# Tuning a nanobody against a LytR/AlgR response regulator

## The starting interface

The starting design, a 120-residue nanobody, sat against strands and loops of a LytR/AlgR family response regulator transcription factor from *Jiulongibacter sediminis*. All structures and changes in binding described here came from computation, not experiment.

Target: MTTKSKNTLRFMKGKSEHRVKKEDIIRLEGKVNYTLVYTKNQSFLSSKTLKEYQYELNSSDFIRTHKSHIINRIHVISTDFQKGQGQVELRTGDKVDVSRRRLREVKRLLSPHRLTL

Starting nanobody: QVQLQESGGGLVQPGGSLRLSCAASGLDIDDSMVSWYRQAPGKERELVATTFGYDGRTQYADSVKGRFTISRDNAKNTVSLQMNSLKPEDTAVYYCNLLYLENDKLYEYWGQGTQVTVSS

Predicted structure:
């Protein structure tokens, strides 16, 4: 029986294939022609765009905060939403920007009563 | 030490063709992302084409789609850019760029550039 792996994504590092659980993905950072995928164990360089990843991840846990950033909300430890500015801090210590146009939606998605264990 | 050397630039008539080559030493390109950038005088450097390691994907700027083809030769550790139907607007210095991810750190290398001039 072929199991559809909705819980994992496949990444290449050199010739090696790595399957990573979605919960282990911390954040994704997009550039013009590549995406960096940060996970609990290691980072991956990918040819897929953030738009492609948003579709593939297919999960409300992954929040587009910026044209260049997707975060996994289960790894958020704090937020800083000041006037016209937004930042999200992840358990790795990384601070990720929230664009002005996404600030309202990101605030809504990261409200404390939406964080359940 | 990682070094990138571009070659194949030159002067060509509009509608002509050139093939650029980027030879890498000090690093196998199998695991890297290699791109061509170009910069015309007084303009910002722009991405032209990208080839990714083993996933086989390529990407092109809209301005060169259908005219330029990027390819890899892993045995020769080179990346090439076939440029067909050249236009005066393609005149620029073309740079090879290599990205390599190792131990969660992204390393970036640049060649010194090769001049392409499209002129009647």
């Amino acid at each position: 029986m072929t199991t559809k792996s909705k819980n994992t994504l496949r990444f290449m590092k050199g010739k090696s294939e790595h399957r990573v659980k979605k919960e282990d993905i911390i954040r994704l950072e997009g550039k013009v022609n590549y995406t960096l995928v940060y996970t609990k164990n290691q980072s991956f360089l990918s040819s897929k765009t953030l738009k492609e990843y948003q579709y593939e991840l297919n999960s409300s846990d992954f929040i587009r905060t910026h044209k260049s950033h997707i975060i996994n909300r289960i790894h958020v430890i704090s937020t800083d939403f000041q006037k016209g500015q937004g930042q999200v801090e992840l358990r790795t210590g990384d601070k990720v920007d929230v664009s002005r146009r996404r600030l309202r939606e990101v605030k809504r998605l990261l409200s404390p009563h939406r964080l359940t264990l | 030490q990682v070094q990138l050397q571009e070659s194949g630039g030159g002067l060509v008539q509009p509608g002509g063709s050139l093939r650029l080559s980027c030879a890498a030493s000090g690093l196998d390109i199998d695991d890297s992302m290699v791109s061509w950038y170009r910069q015309a005088p007084g303009k910002e450097r722009e991405l032209v084409a990208t080839t990714f390691g083993y996933d086989g994907r390529t990407q092109y700027a809209d301005s060169v789609k259908g005219r330029f083809t990027i390819s890899r030769d892993n045995a020769k550790n080179t990346v090439s850019l076939q440029m067909n139907s050249l236009k005066p607007e393609d005149t620029a210095v073309y740079y090879c760029n290599l990205l390599y991810l190792e131990n969660d750190k992204l390393y970036e290398y640049w060649g010194q550039g090769t001049q392409v001039t499209v002129s009647s």

With each chain numbered sequentially, the nanobody's S35 and T50 hydrogen-bonded to target N33, and framework L47 lay against it. M33, L99 and L106 rested on target Y34, while D31 and Y54 met target G14. F52, D55 and R57 of CDR2 gathered around target S47. In CDR3, L101 covered the target strand from S43 to L45, and D104 hydrogen-bonded to target S43.

Each trial mutated the reference, the best nanobody so far, and was compared with it.

## CDR1 and CDR2 at the target loops

Trial 1 combined M33Y, S35Y and F52N, and was predicted to destabilize the complex severely. No reliable binding geometry emerged. Two bulky tyrosines may have crowded target N33 and Y34, while the small, polar asparagine could hardly replace a phenyl ring against target S47.

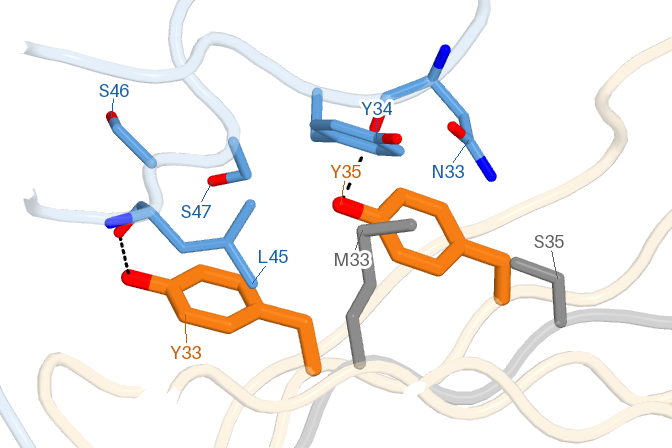
M33Y and S35Y near target N33 and Y34, with old side chains gray, new ones orange and target residues blue. In every panel, a dashed line is a polar contact in that particular model; the discussion ignores those that don't recur across predictions.

In trial 2, Y54F and E108G left predicted binding essentially unchanged, and neither was kept. Without its hydroxyl, the ring at 54 traded target G14 and K15 for L45 and S46. Position 108 made no lasting contact as either residue.

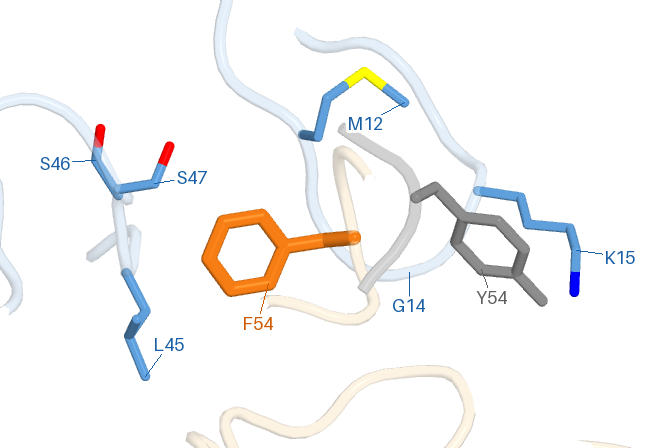
Y54F amid target G14, K15, L45 and S46.

## CDR3 along the target strand

F52I, L99F and L101D, in trial 3, were predicted to weaken binding sharply. The nanobody could not be placed reliably. Aspartate put a charge where leucine had covered target F44 and L45, a plausible cost, although the residues facing target S47 and Y34 had also changed shape.

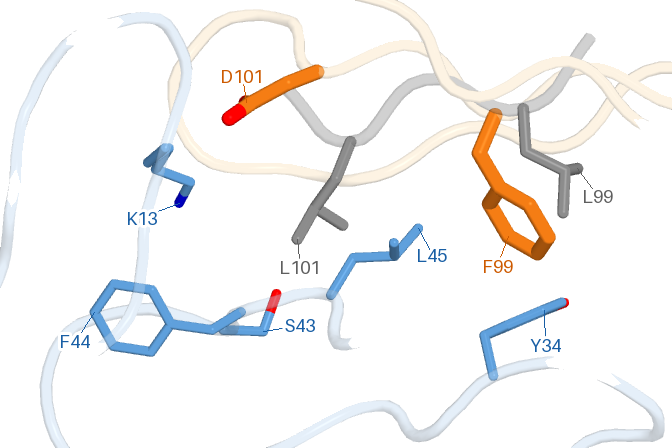
L101D and L99F beside target Y34, F44 and L45.

Trial 4, with F52V and L101V, underperformed in silico and also left the binding geometry uncertain. Both sites stayed hydrophobic, but valine may have been too short to reach target S47 from position 52 or to span the strand from 101.

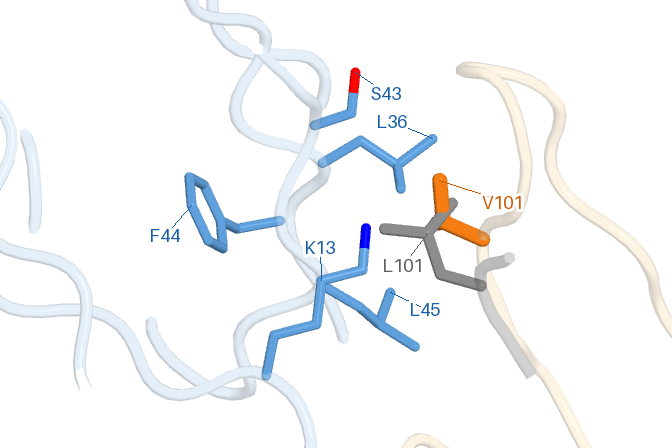
L101V facing target S43, F44 and L45.

Trial 5 introduced F52I, D55G and L106F, and the complex was predicted to be much less stable. Glycine removed the side chain that had hydrogen-bonded to target S47, the neighboring ring at 52 was gone, and a larger residue replaced the leucine on target Y34. With no dependable structure, these effects could not be separated.

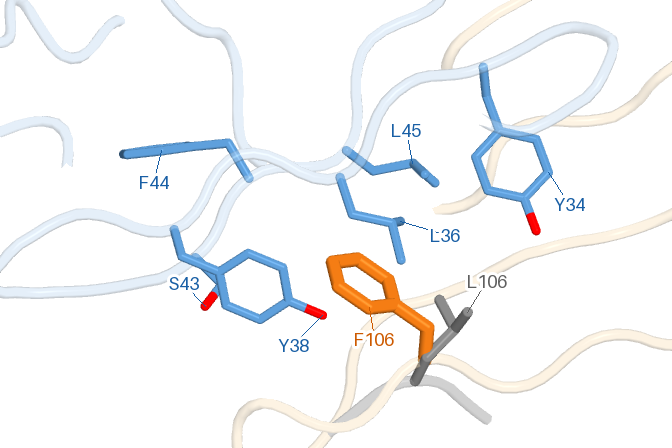
L106F near target Y34 and L36.

## CDR2 and its neighbors around target L45 and S47

D31S and Y54F, in trial 6, were predicted to strengthen binding, and both entered the reference. Serine kept the contact with target G14. F54 settled against target M12, L45 and S46, a largely nonpolar patch suited to phenylalanine, while D104 lost one hydrogen bond to target S43. Since Y54F had brought no gain alongside E108G, removing the charge at 31 may have mattered, but neither mutation was tested alone.

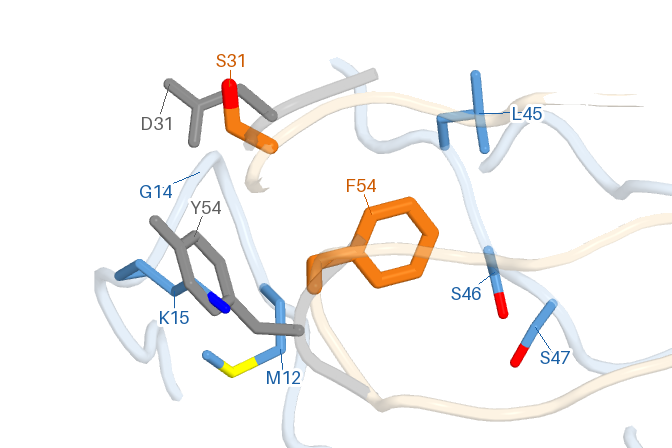
Y54F and D31S with target M12, G14, L45 and S46.

Trial 7 brought F52L, G53S and L106S, which underperformed badly in silico and yielded no trustworthy arrangement. F52 had lain on target L45 and S47, and L106 on target Y34 and L36, so both replacements probably sacrificed nonpolar coverage. G53 had no lasting contact, but may have given its loop useful flexibility.

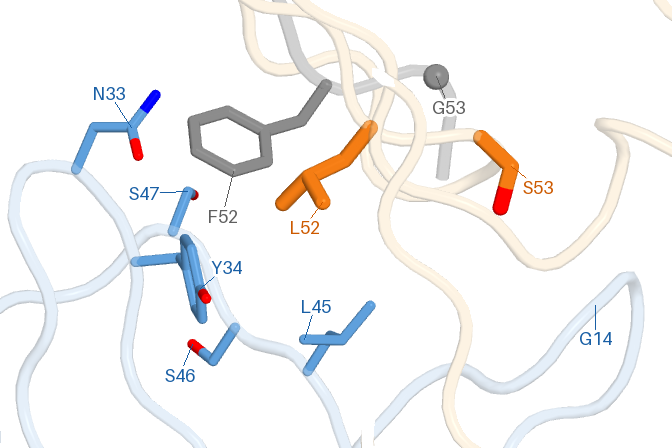
F52L and G53S near target L45, S46 and S47.

For F52I, R57L and L99S in trial 8, binding was predicted to weaken greatly. The docking was again uncertain. Leucine could not reproduce the salt bridge from R57 to target E52, serine offered little to the ring of target Y34, and position 52 was no longer aromatic.

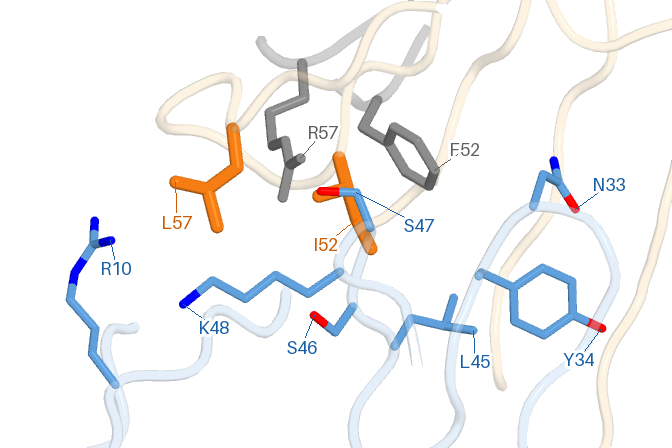
F52I and R57L around target L45, S47 and K48.

## The hydrophobic patch at target Y34 and L45

Trial 9 joined L99V, L101W and L106F, and was predicted to destabilize the complex. V99 left target Y34 and only grazed L45. W101 kept target F44 and L45 but lost S43, while F106 kept Y34 but lost L36. The larger rings apparently fitted this surface less well than the leucines, and added contacts from F54 and D104 did not compensate.

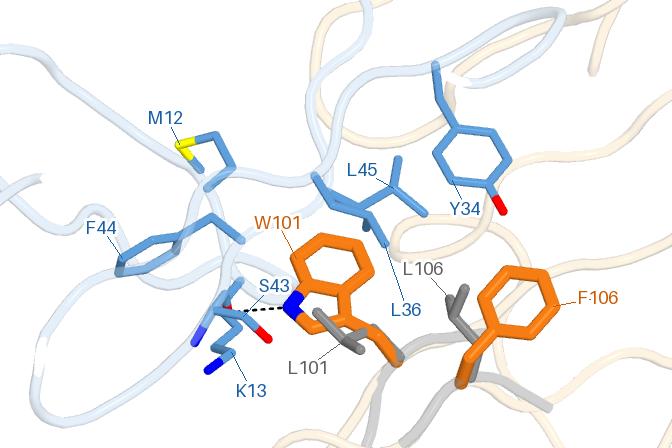
L101W and L106F against target Y34, L36, F44 and L45.

In trial 10, M33V, L99V and E102P outperformed the reference in silico and were carried forward. V99 now met both target Y34 and L45, whereas V33 only brushed the residues that methionine had covered. P102 lightly touched target K13 and may have stiffened CDR3. L47 gained target V32 and F52 gained N33, although D30 and L106 lost contacts. The contrast with trial 9 suggested that the fit of V99 depended on its neighbors.

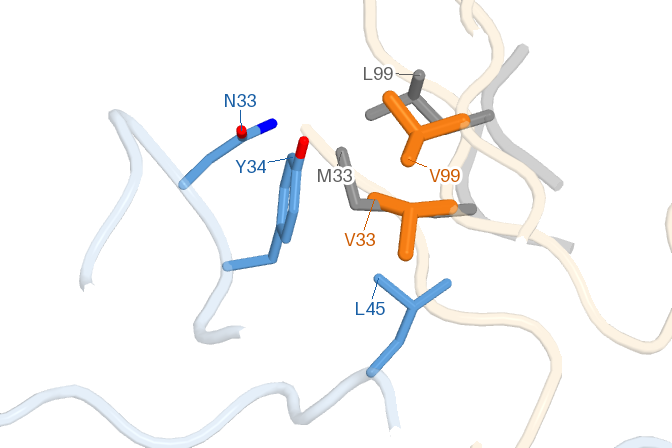
M33V and L99V beside target N33, Y34 and L45.

S31Y, D55E and L101Y were predicted to weaken binding in trial 11. Each added contacts: Y31 reached target K15, E55 bonded to the backbone of target S47, and Y101 touched target L36 and hydrogen-bonded to S43. However, F52, F54 and V99 lost target N33, S46 and L45, respectively, so the larger side chains may have displaced existing packing.

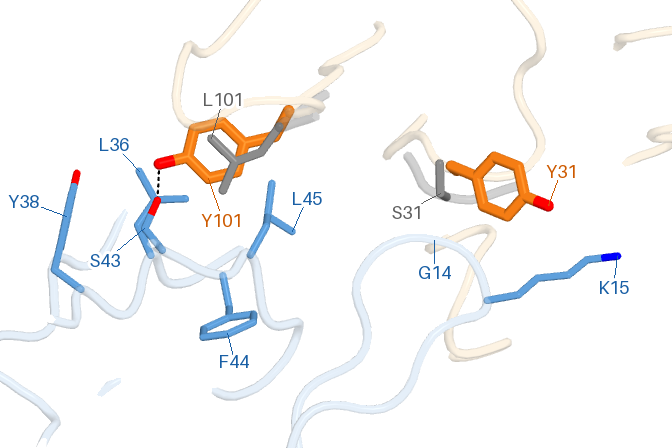
L101Y and S31Y with target G14, K15, S43 and L45.

## The CDR3 tip at target Q42 and S43

Trial 12 made D55E, V99L and D104N, and underperformed in silico. E55 and N104 added hydrogen bonds to target S47 and S43, and the CDR3 backbone formed others. Yet L99 lost target L45, and S31, F52 and F54 each lost a contact. The new polar bonds, which compete with water, apparently did not repay the lost packing.

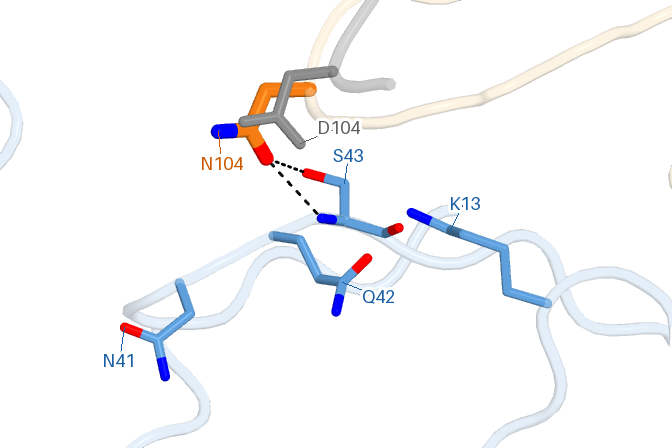
D104N near target K13, Q42 and S43.

With S35T, F54I and D104Q, trial 13 was predicted to give a less stable complex. T35 preserved the hydrogen bond to target N33, and the longer Q104 reached the backbone of target N41. I54, however, merely skimmed the patch that phenylalanine had covered. That loss was a likely cause, though removing the charge at 104 may have contributed.

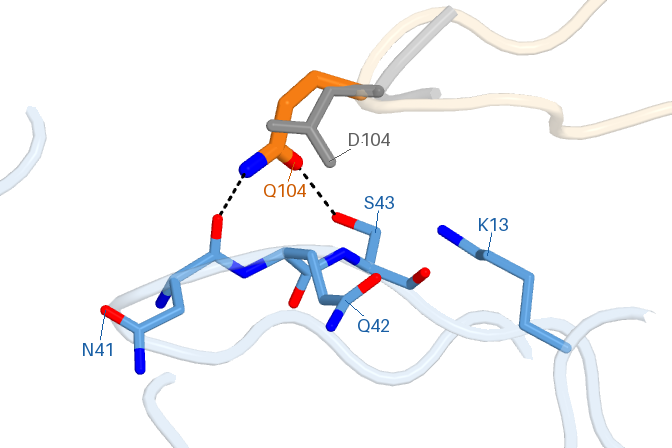
D104Q beside target N41, Q42 and S43.

## The flanking loops at target G14 and S47

Trial 14, comprising D28S, S31Y and Y100Q, was predicted to stabilize the complex and became the reference. Y31 extended from target G14 to K15, where a ring could lie along the backbone and the lysine's aliphatic stem. Position 28 stayed clear of the target, and 100 still only grazed target L45. L101 gained target L36, and D104 pressed against S43. S31Y had also appeared in trial 11, so its companions there may have masked a benefit.

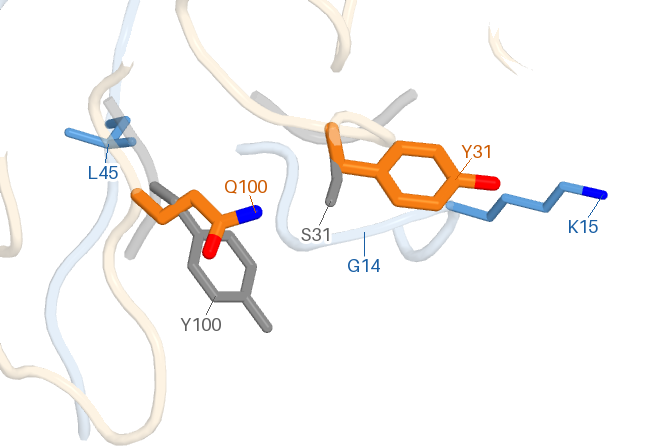
S31Y and Y100Q near target G14, K15 and L45.

Y31D, V33W and D55T, in trial 15, were predicted to weaken binding drastically. D31 scarcely reached target G14, and T55 lost the hydrogen bond to target S47. W33 spread across target Y34 and L45 to S47, seemingly at its neighbors' expense: F52 lost target N33 and Y34, and F54 shifted from L45 to G14 and K15.

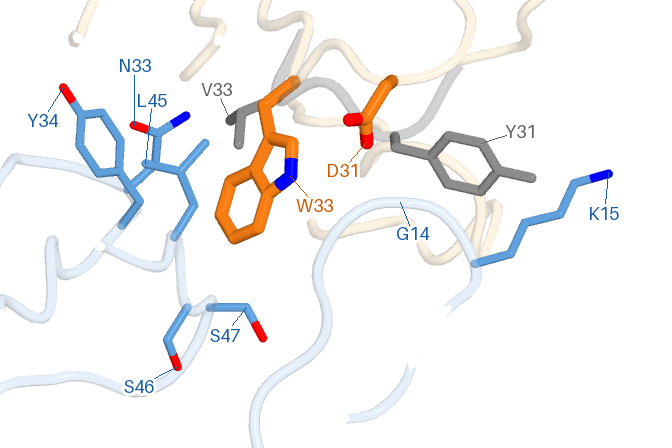
V33W and Y31D with target G14, K15, Y34, L45 and S47.

Trial 16 combined Y31D, F52I and D104L, and underperformed by a wide margin in silico. D31 hydrogen-bonded to the backbone of target G14 but lost K15, and I52 retained only target S47. L104 still touched target Q42, but its nonpolar side chain could not sustain the salt bridge that D104 had made with target K13. The hydrogen bond to the target S43 backbone also disappeared.

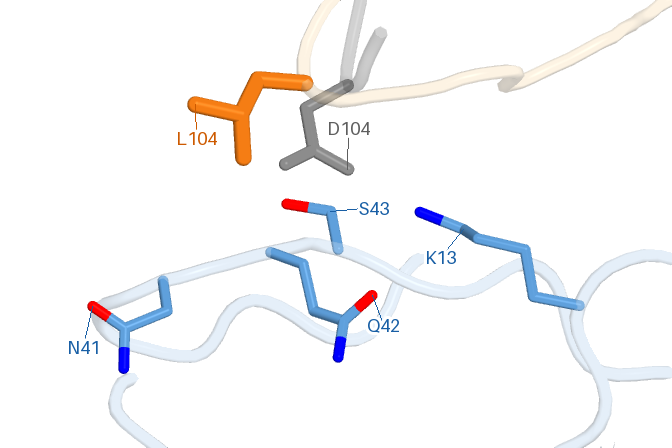
D104L facing target K13, Q42 and S43.

In trial 17, F52W, D55E and R57W were predicted to destabilize the complex strongly. W52 touched target S46 and S47 but lost N33 and Y34, suggesting that aromaticity alone was not enough. Neither E55 nor W57 kept a hydrogen bond to target S47, and F54 came off target L45 and S46.

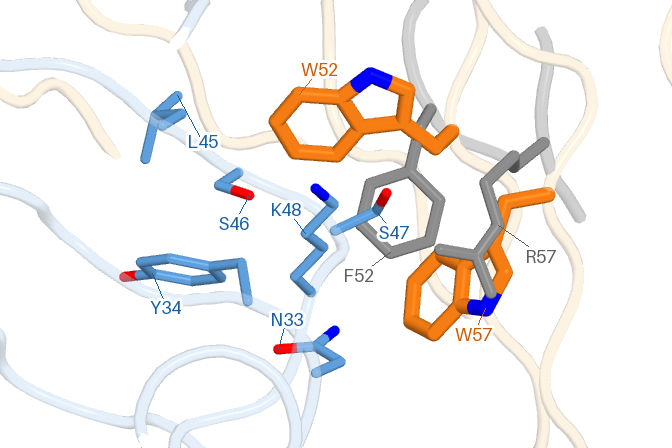
F52W and R57W around target N33, Y34, S46 and S47.

## What the target asks of a binder

The best design came from trial 14. It carried D28S, D31Y, M33V, Y54F, L99V, Y100Q and E102P, had a confidently modelled interface, and was predicted to bind far more strongly than the start.

Final nanobody: QVQLQESGGGLVQPGGSLRLSCAASGLSIDYSVVSWYRQAPGKERELVATTFGFDGRTQYADSVKGRFTISRDNAKNTVSLQMNSLKPEDTAVYYCNLVQLPNDKLYEYWGQGTQVTVSS

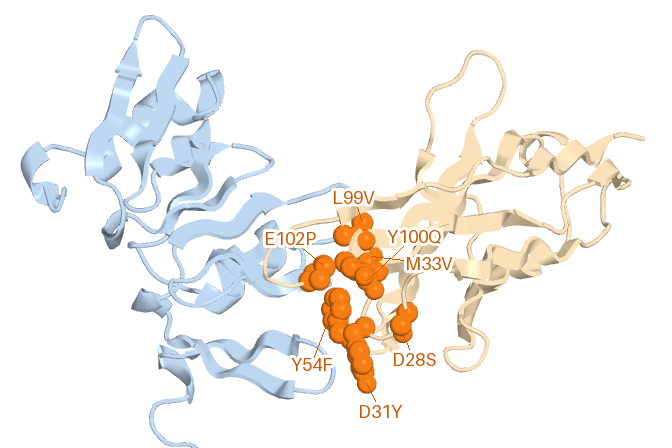
The final complex, with the target pale blue, the nanobody pale orange and side chains that differ from the start as orange spheres.

The predictions favored a closely fitted hydrophobic center. Nanobody F52 spanned target N33, Y34 and S47, and F54 covered M12, L45 and S46. Aliphatic V99, L101 and L106 lay over target Y34, L36 and L45, with a small valine at 33 leaving them room. At the edge, Y31 rested on target G14 and K15.

Around that center, the favored polar residues were S35 and T50 for target N33, D55 and R57 for target S47, and D104 for target K13 and the S43 backbone.

Because mutations always came in groups, individual preferences remained inferences. Even so, the predictions argued against replacing F52, L101 or D55, placing large rings at 33 or 106, restoring aspartate at 31, or adding hydrogen bonds at the cost of existing packing.